How does a small protein grip a patch that is mostly hydrocarbon but has acidic side chains at its rim? Nonpolar groups reward a close fit, while charged groups need water or a polar partner. Such a patch lies on the phosphohistidine phosphatase SixA from a Planctomycetota bacterium, the target of this 94-residue minibinder. Every structure and outcome here is a computed prediction, not a laboratory measurement.

Target sequence: MVEPCLESLYDILFHMKLAFLRHGRSADRHSWTRPDADRPLTQDGILRCKLLLLSYRRCIEGDQILTSPFVRCRQTAELAADGWNLPVREIPQFAPGVANPQQRTAILVELGARAPIIVGHEPDLSQWIQHLSGMRCDLRKGGLALLEGDPCAGGMMVHGLFAPRHVLALGDDSPQAKD

Starting binder: IDEQIDAVKELLKVYLASPMGKAAMAKIAANPNKTPEQRAFLLLPNETVLDEFIAGLKSEEGSAAFREKYGLSRYSFLQLSRFVFKELGKFAKQ

The site joins the target's helical residues Leu6 to Phe14 and Ala106 to Leu111 with nearby loops. The binder meets it mainly through its first and sixth helices. Substitutions always refer to the binder, and each variant is built from, and compared with, the best design so far.

Begin with Ile5Met+Arg74Ile. Binder Ile5 rests on target Leu9, while Arg74, in helix 6, lies against target Val109, Glu110 and Gly112. The variant is predicted to bind far more weakly. Met5 adds target Leu13, but Ile74 loses Gly112. Removing a positive charge beside Glu110 may be costly, though either substitution could be responsible.

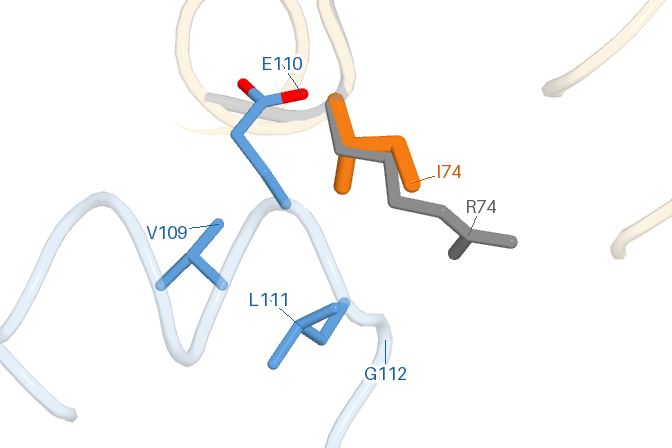
Arg74Ile near target Val109, Glu110 and Gly112, with the old side chain gray, the new one orange and target residues blue. These views use one predicted model apiece and draw its polar contacts as dashes; only those that persist from model to model count as bonds in the text.

Ile1Leu+Ser73Thr alters two loop residues: Ile1 touches target Ile12, and Ser73 grazes target Glu110. Predicted affinity holds about steady, so the starting design stays. Leu1 also reaches target Leu13 and Thr73 sits closer against Glu110, a reminder that added contact need not bring a gain.

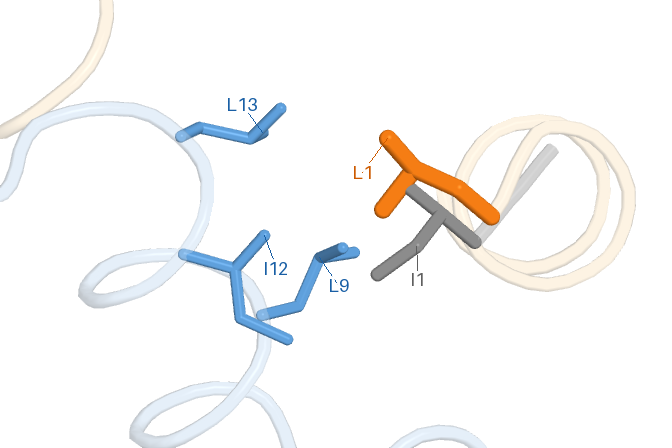
Ile1Leu beside target Leu9, Ile12 and Leu13.

In Leu78Ser+Lys90Glu, Leu78 bridges target Phe14 and Val109, whereas Lys90 has no lasting target contact. Modelled affinity comes out behind. Ser78 gives up Phe14 and only brushes Val109, and Glu90 remains off the interface. A small polar group probably leaves this greasy spot underfilled, although the charge reversal may contribute.

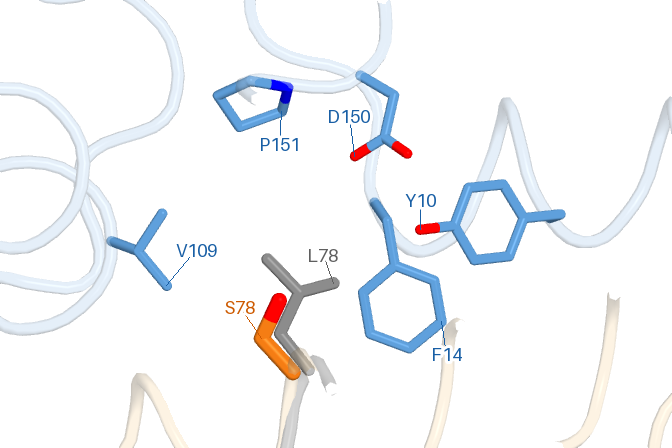
Leu78Ser with target Phe14 and Val109.

Leu57Ala+Leu78Met changes two leucines that touch target Phe14, one from helix 4 and one from helix 6. Computed binding is much weaker. Met78 keeps both of leucine's partners, but Ala57 leaves Phe14 and scarcely reaches target Leu13. Lost cover over the aromatic ring is a plausible cause.

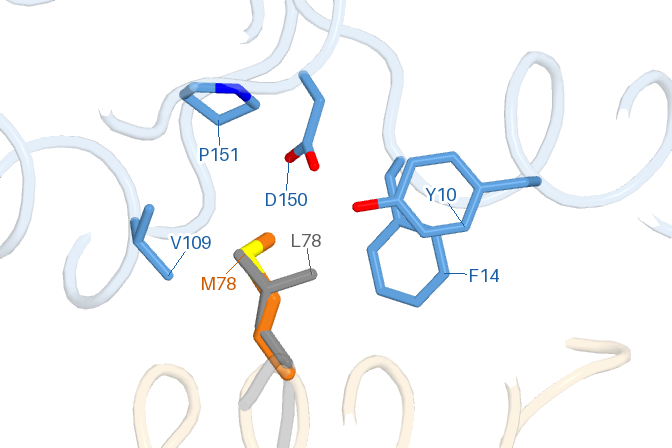
Leu78Met with target Phe14 and Val109.

Next comes Val8Ile+Phe85Glu. Val8 sits on target Pro4, and Phe85 spans target Leu6, Leu9 and Tyr10. Predicted affinity drops sharply. The binder no longer has a reliable placement, so no new contacts can be read. Burying a carboxylate among nonpolar side chains would be expensive, making Glu85 the likelier culprit.

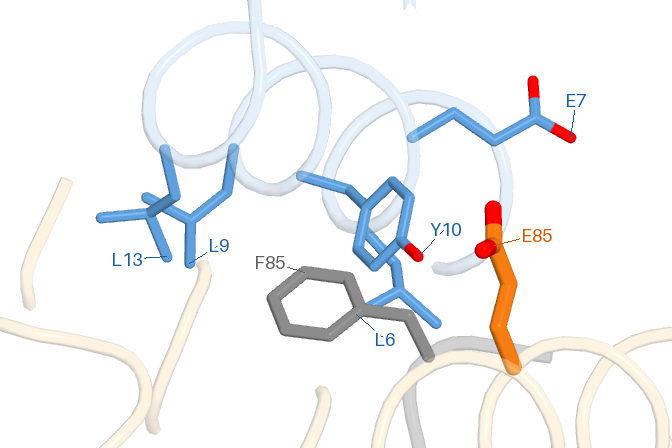
Phe85Glu near target Leu6, Leu9 and Tyr10.

Ala7Leu+Ser81Leu enlarges two small residues, which touch target Pro4 and Phe14 respectively. The variant comes out far behind in predicted affinity, and how it docks is uncertain. One or both positions may lack room for leucine, however well its chemistry suits the surface.

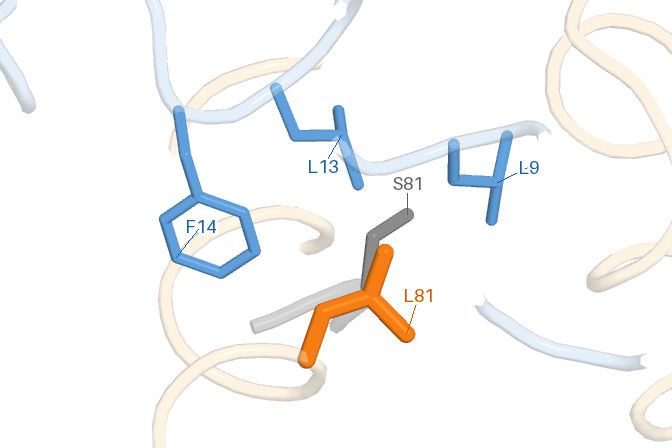
Ser81Leu near target Leu9, Leu13 and Phe14.

Ile1Val+Phe77Leu trims Ile1, which lies on target Ile12, and Phe77, which just skims target Phe14. This variant is predicted to bind more tightly and becomes the best design so far. Val1 only brushes target Leu9 and Ile12, Leu77 has no consistent target contact, and binder Lys93 now meets target Glu3. These contacts do not readily explain the gain.

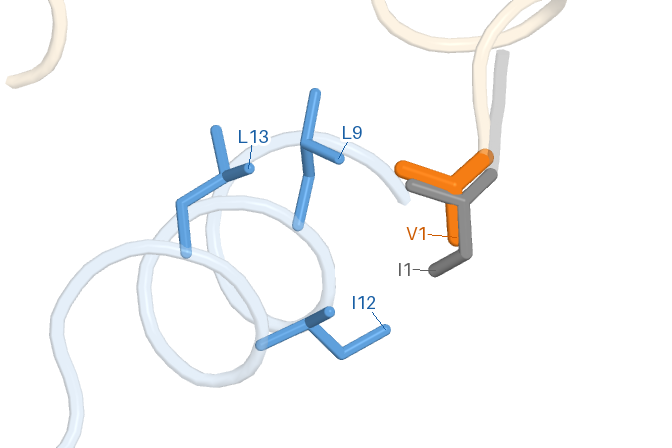
Ile1Val beside target Leu9, Ile12 and Leu13.

With both substitutions carried forward, consider Val1Leu+Leu57Phe. Both old residues make only light contact here, Val1 with target Leu9 and Ile12, and Leu57 with target Leu13 and Phe14. Modelled affinity goes down. Leu1 remains peripheral, while Phe57 presses more fully on Leu13 and Phe14. The extra contact does not account for the decline; perhaps the ring fits awkwardly.

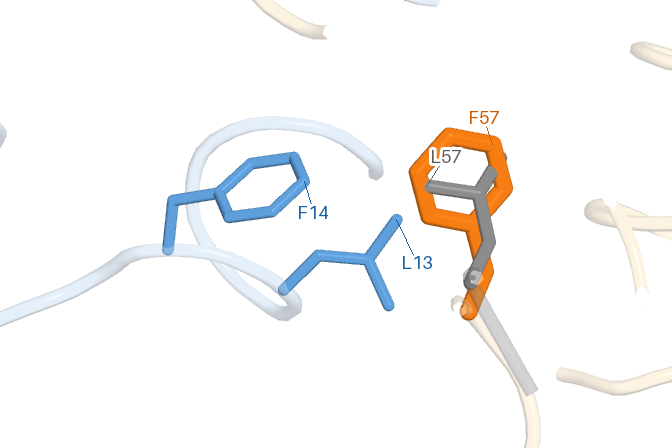
Leu57Phe against target Leu13 and Phe14.

In Tyr75Ile+Arg82His, Tyr75 covers target Ala106 and Val109. Arg82 lies along target Tyr10 and Cys152, hydrogen bonding to Tyr10 and forming a salt bridge with target Asp150. Computed affinity comes out far behind. Ile75 retains tyrosine's partners and adds packing on Glu110, whereas His82 keeps only Tyr10. Histidine is shorter and mostly neutral, so the lost salt bridge is the natural suspect.

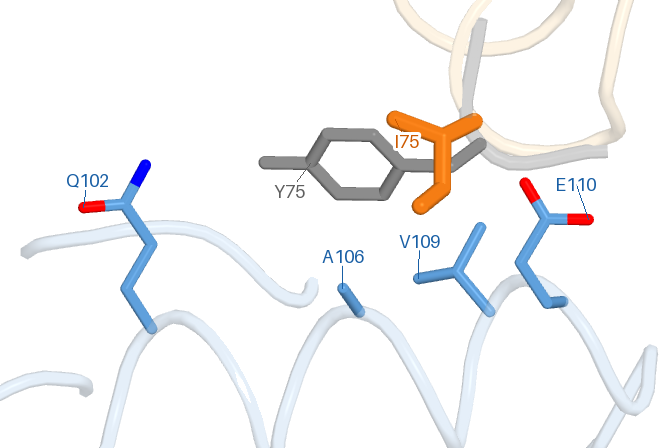
Tyr75Ile with target Ala106, Val109 and Glu110.

Leu78Phe+Phe85Leu swaps the side chain between target Phe14 and Val109 with the one over target Leu6, Leu9 and Tyr10. The variant is expected to bind much more weakly. Phe78 adds target Pro151, but Leu85 touches Tyr10 and Phe14 while abandoning both leucines, and binder Leu88 also loses Leu6. A ring at 78 apparently cannot stand in for one at 85.

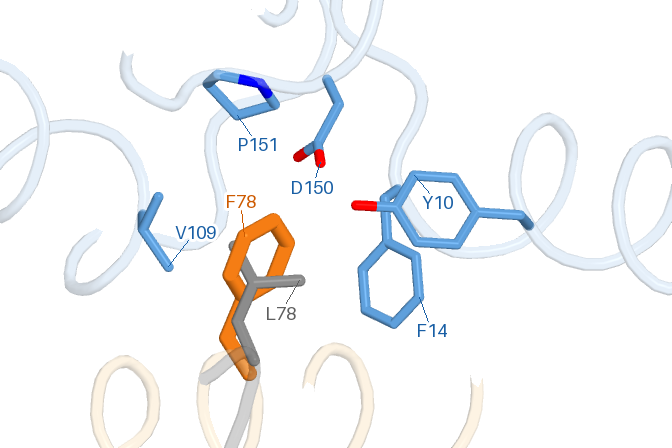
Leu78Phe among target Phe14, Val109 and Pro151.

Ser73Arg+Arg74Lys concerns the neighbors of target Glu110. Ser73 barely reaches it, while Arg74 hydrogen bonds to its backbone and also touches target Val109 and Gly112. Predicted affinity is essentially unchanged, and neither substitution is kept. Arg73 forms a salt bridge with Glu110. Lys74 loses Gly112 and the bond to the target backbone, but retains the bond made by its own backbone. Lysine may be an adequate replacement, or a gain and a loss may cancel.

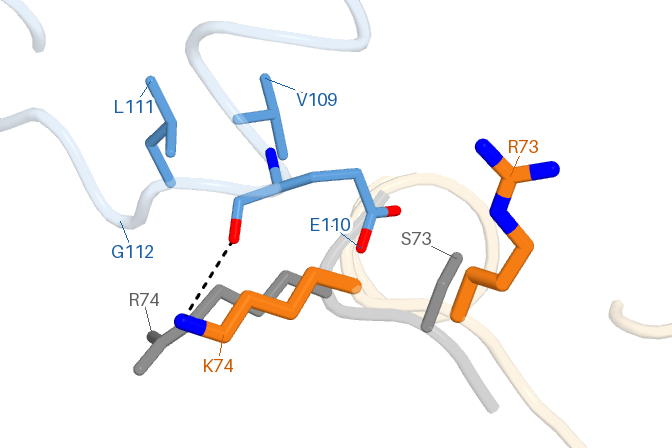
Ser73Arg and Arg74Lys near target Val109, Glu110 and Gly112.

Arg74His+Ala92Ser replaces the same arginine, along with an alanine that makes no regular target contact. Modelled affinity comes out well behind, a large loss. His74 touches what Lys74 did, Ser92 grazes target Glu3 and Leu6, and binder Arg82 loses its hydrogen bond to target Tyr10. With contacts at 74 so similar, histidine's lack of a dependable charge may be the difference.

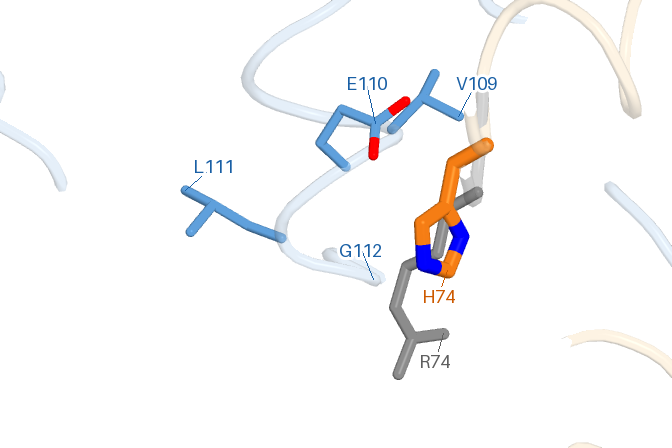
Arg74His near target Val109, Glu110 and Gly112.

Tyr75Phe+Phe85Leu removes the hydroxyl from the ring on target Ala106 and Val109, and the ring from the residue on target Leu6, Leu9 and Tyr10. Predicted binding is far weaker. Phe75 preserves tyrosine's contacts, while Leu85 again leaves the two leucines and binder Leu88 lets go of Leu6. The repetition suggests that this patch needs phenylalanine's breadth.

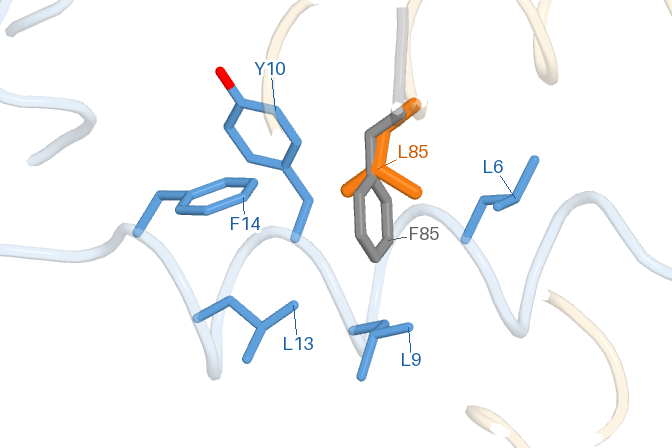
Phe85Leu with target Leu6, Leu9, Tyr10 and Phe14.

In Leu11Met+Arg74Val, Leu11 lightly touches target Val2 and Leu6, and Arg74 has its contacts around target Glu110. Computed affinity falls steeply. Met11 settles on target Pro4. Val74 holds Val109 and Glu110 but loses Gly112 and the bond to the target backbone. Like isoleucine, valine offers the acid no countercharge, which may explain their similar results.

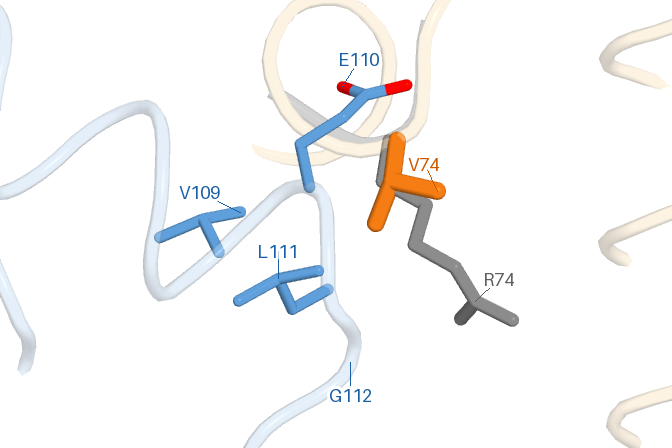
Arg74Val near target Val109, Glu110 and Gly112.

Arg74Asn+Phe85Leu pairs a change beside target Glu110 with one over target Leu6, Leu9 and Tyr10. Expected affinity ends up far behind. Asn74 keeps both hydrogen bonds with Glu110 yet loses Val109 and Gly112, and Leu85 once more forfeits the two leucines. Since Phe85Leu has accompanied large losses before, asparagine's share cannot be separated.

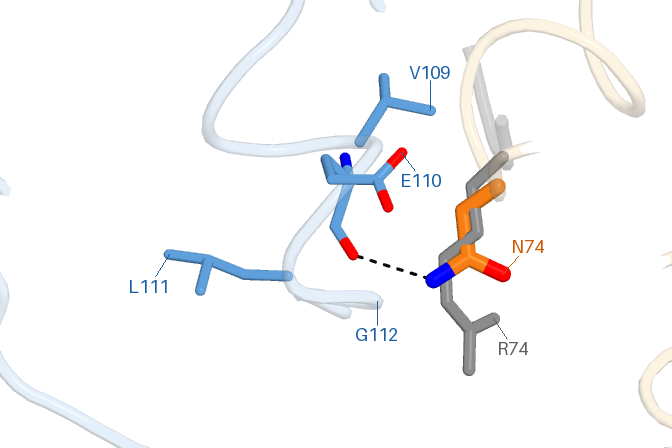
Arg74Asn near target Val109, Glu110 and Gly112.

Ser73Lys+Tyr75Val changes the residues on either side of Arg74. Ser73 skims target Glu110, and Tyr75 lies on target Ala106 and Val109. The variant is predicted to bind more tightly and becomes the best design so far. Lys73 rests against Glu110, while Val75 keeps tyrosine's partners and its backbone hydrogen bond to Glu110. Binder Val1 and Ile5 also gain contact with target Ile12 and Leu13, respectively. Added positive charge could help, but Arg73 brought no net gain in its pairing, so valine's compact fit may matter as much.

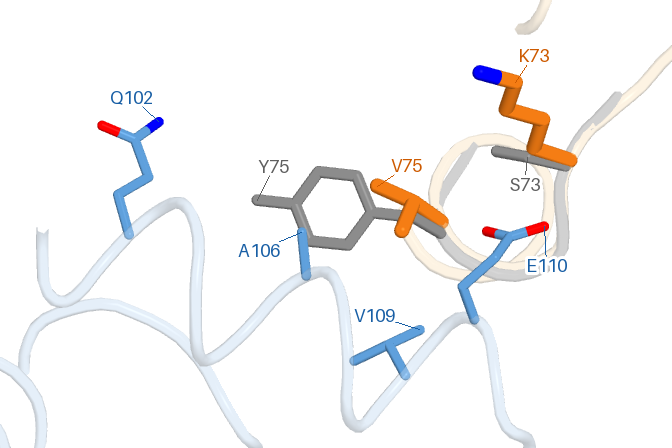
Tyr75Val and Ser73Lys with target Ala106, Val109 and Glu110.

On that new background comes Gln4Gly+Leu57Ala. Gln4 leans on target Leu9, and Leu57 now sits against target Leu13 and Phe14. Modelled affinity goes down by a wide margin. Gly4 barely meets target Cys5 and Leu9, and Ala57 again loses Phe14. Both substitutions remove packing, and glycine may also loosen the first helix.

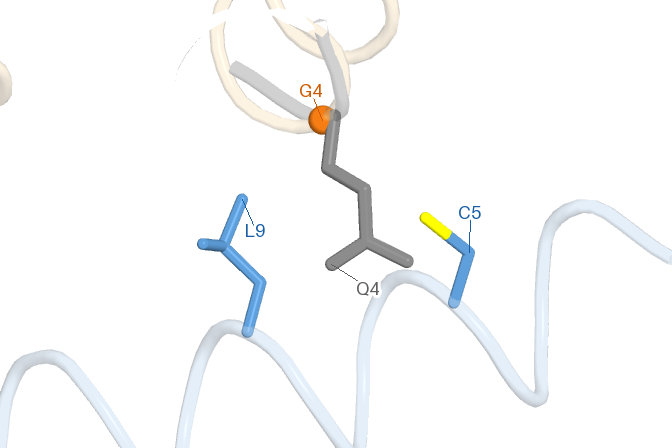
Gln4Gly beside target Cys5 and Leu9.

Lys73Ser+Ser81Ala reverts the lysine on target Glu110 and removes the hydroxyl from the serine on target Phe14. Predicted affinity comes out behind. Ser73 hydrogen bonds to Glu110 and Ala81 still touches Phe14, but binder Val1, Leu57 and Leu88 each lose a nonpolar contact. This is consistent with a useful Lys73, though Ser81 may also matter.

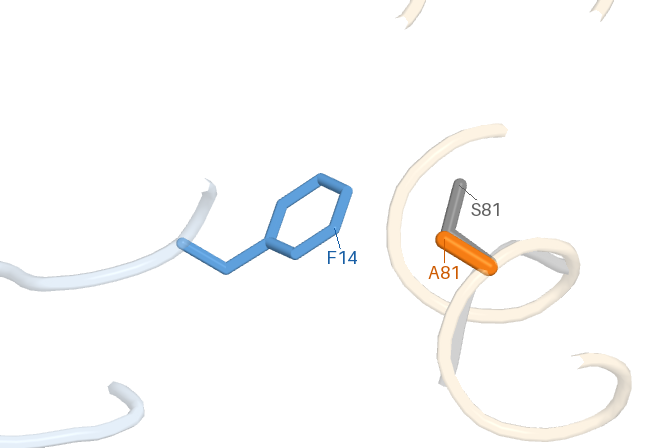
Ser81Ala against target Phe14.

The best design overall is therefore the starting binder with Ile1Val+Ser73Lys+Tyr75Val+Phe77Leu. It has a confidently modelled interface and is predicted to bind far more tightly than the start.

Final binder: VDEQIDAVKELLKVYLASPMGKAAMAKIAANPNKTPEQRAFLLLPNETVLDEFIAGLKSEEGSAAFREKYGLKRVSLLQLSRFVFKELGKFAKQ

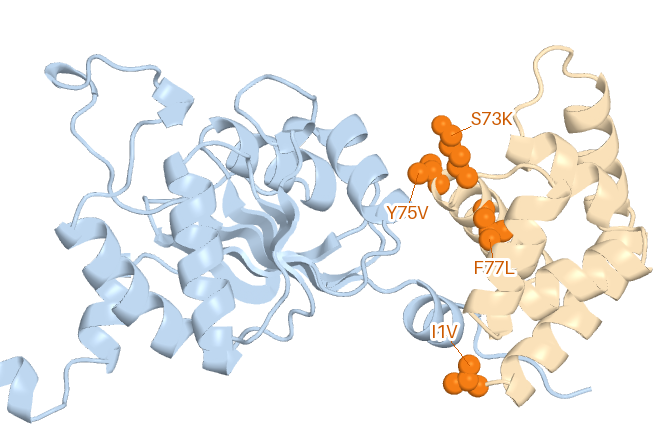
The whole final complex, with the target pale blue, the binder pale orange and side chains that differ from the start as orange spheres.

For this target, the predictions favor a closely fitted nonpolar center with positive charges at its edge. Because substitutions came in pairs, each preference is an inference. The center is best served by binder Phe85 across target Leu6, Leu9 and Tyr10, with leucines at 57 and 78 and a small Ser81 around target Phe14. Binder Gln4, Ile5, Ala7, Val8 and Leu88 complete the cover from target Pro4 to Leu13. At the edge, the favored arrangement is Arg82 paired with target Asp150, and long, positive side chains at 73 and 74 beside target Glu110. Compact valine suffices at 75, and the smaller Val1 and Leu77 suit the periphery.

The predictions argue against shrinking or charging position 85, resizing the leucines at 57 and 78, crowding 7 and 81, or removing the positive charge at 74 or 82. They favor fit and matched charge over simply adding contacts.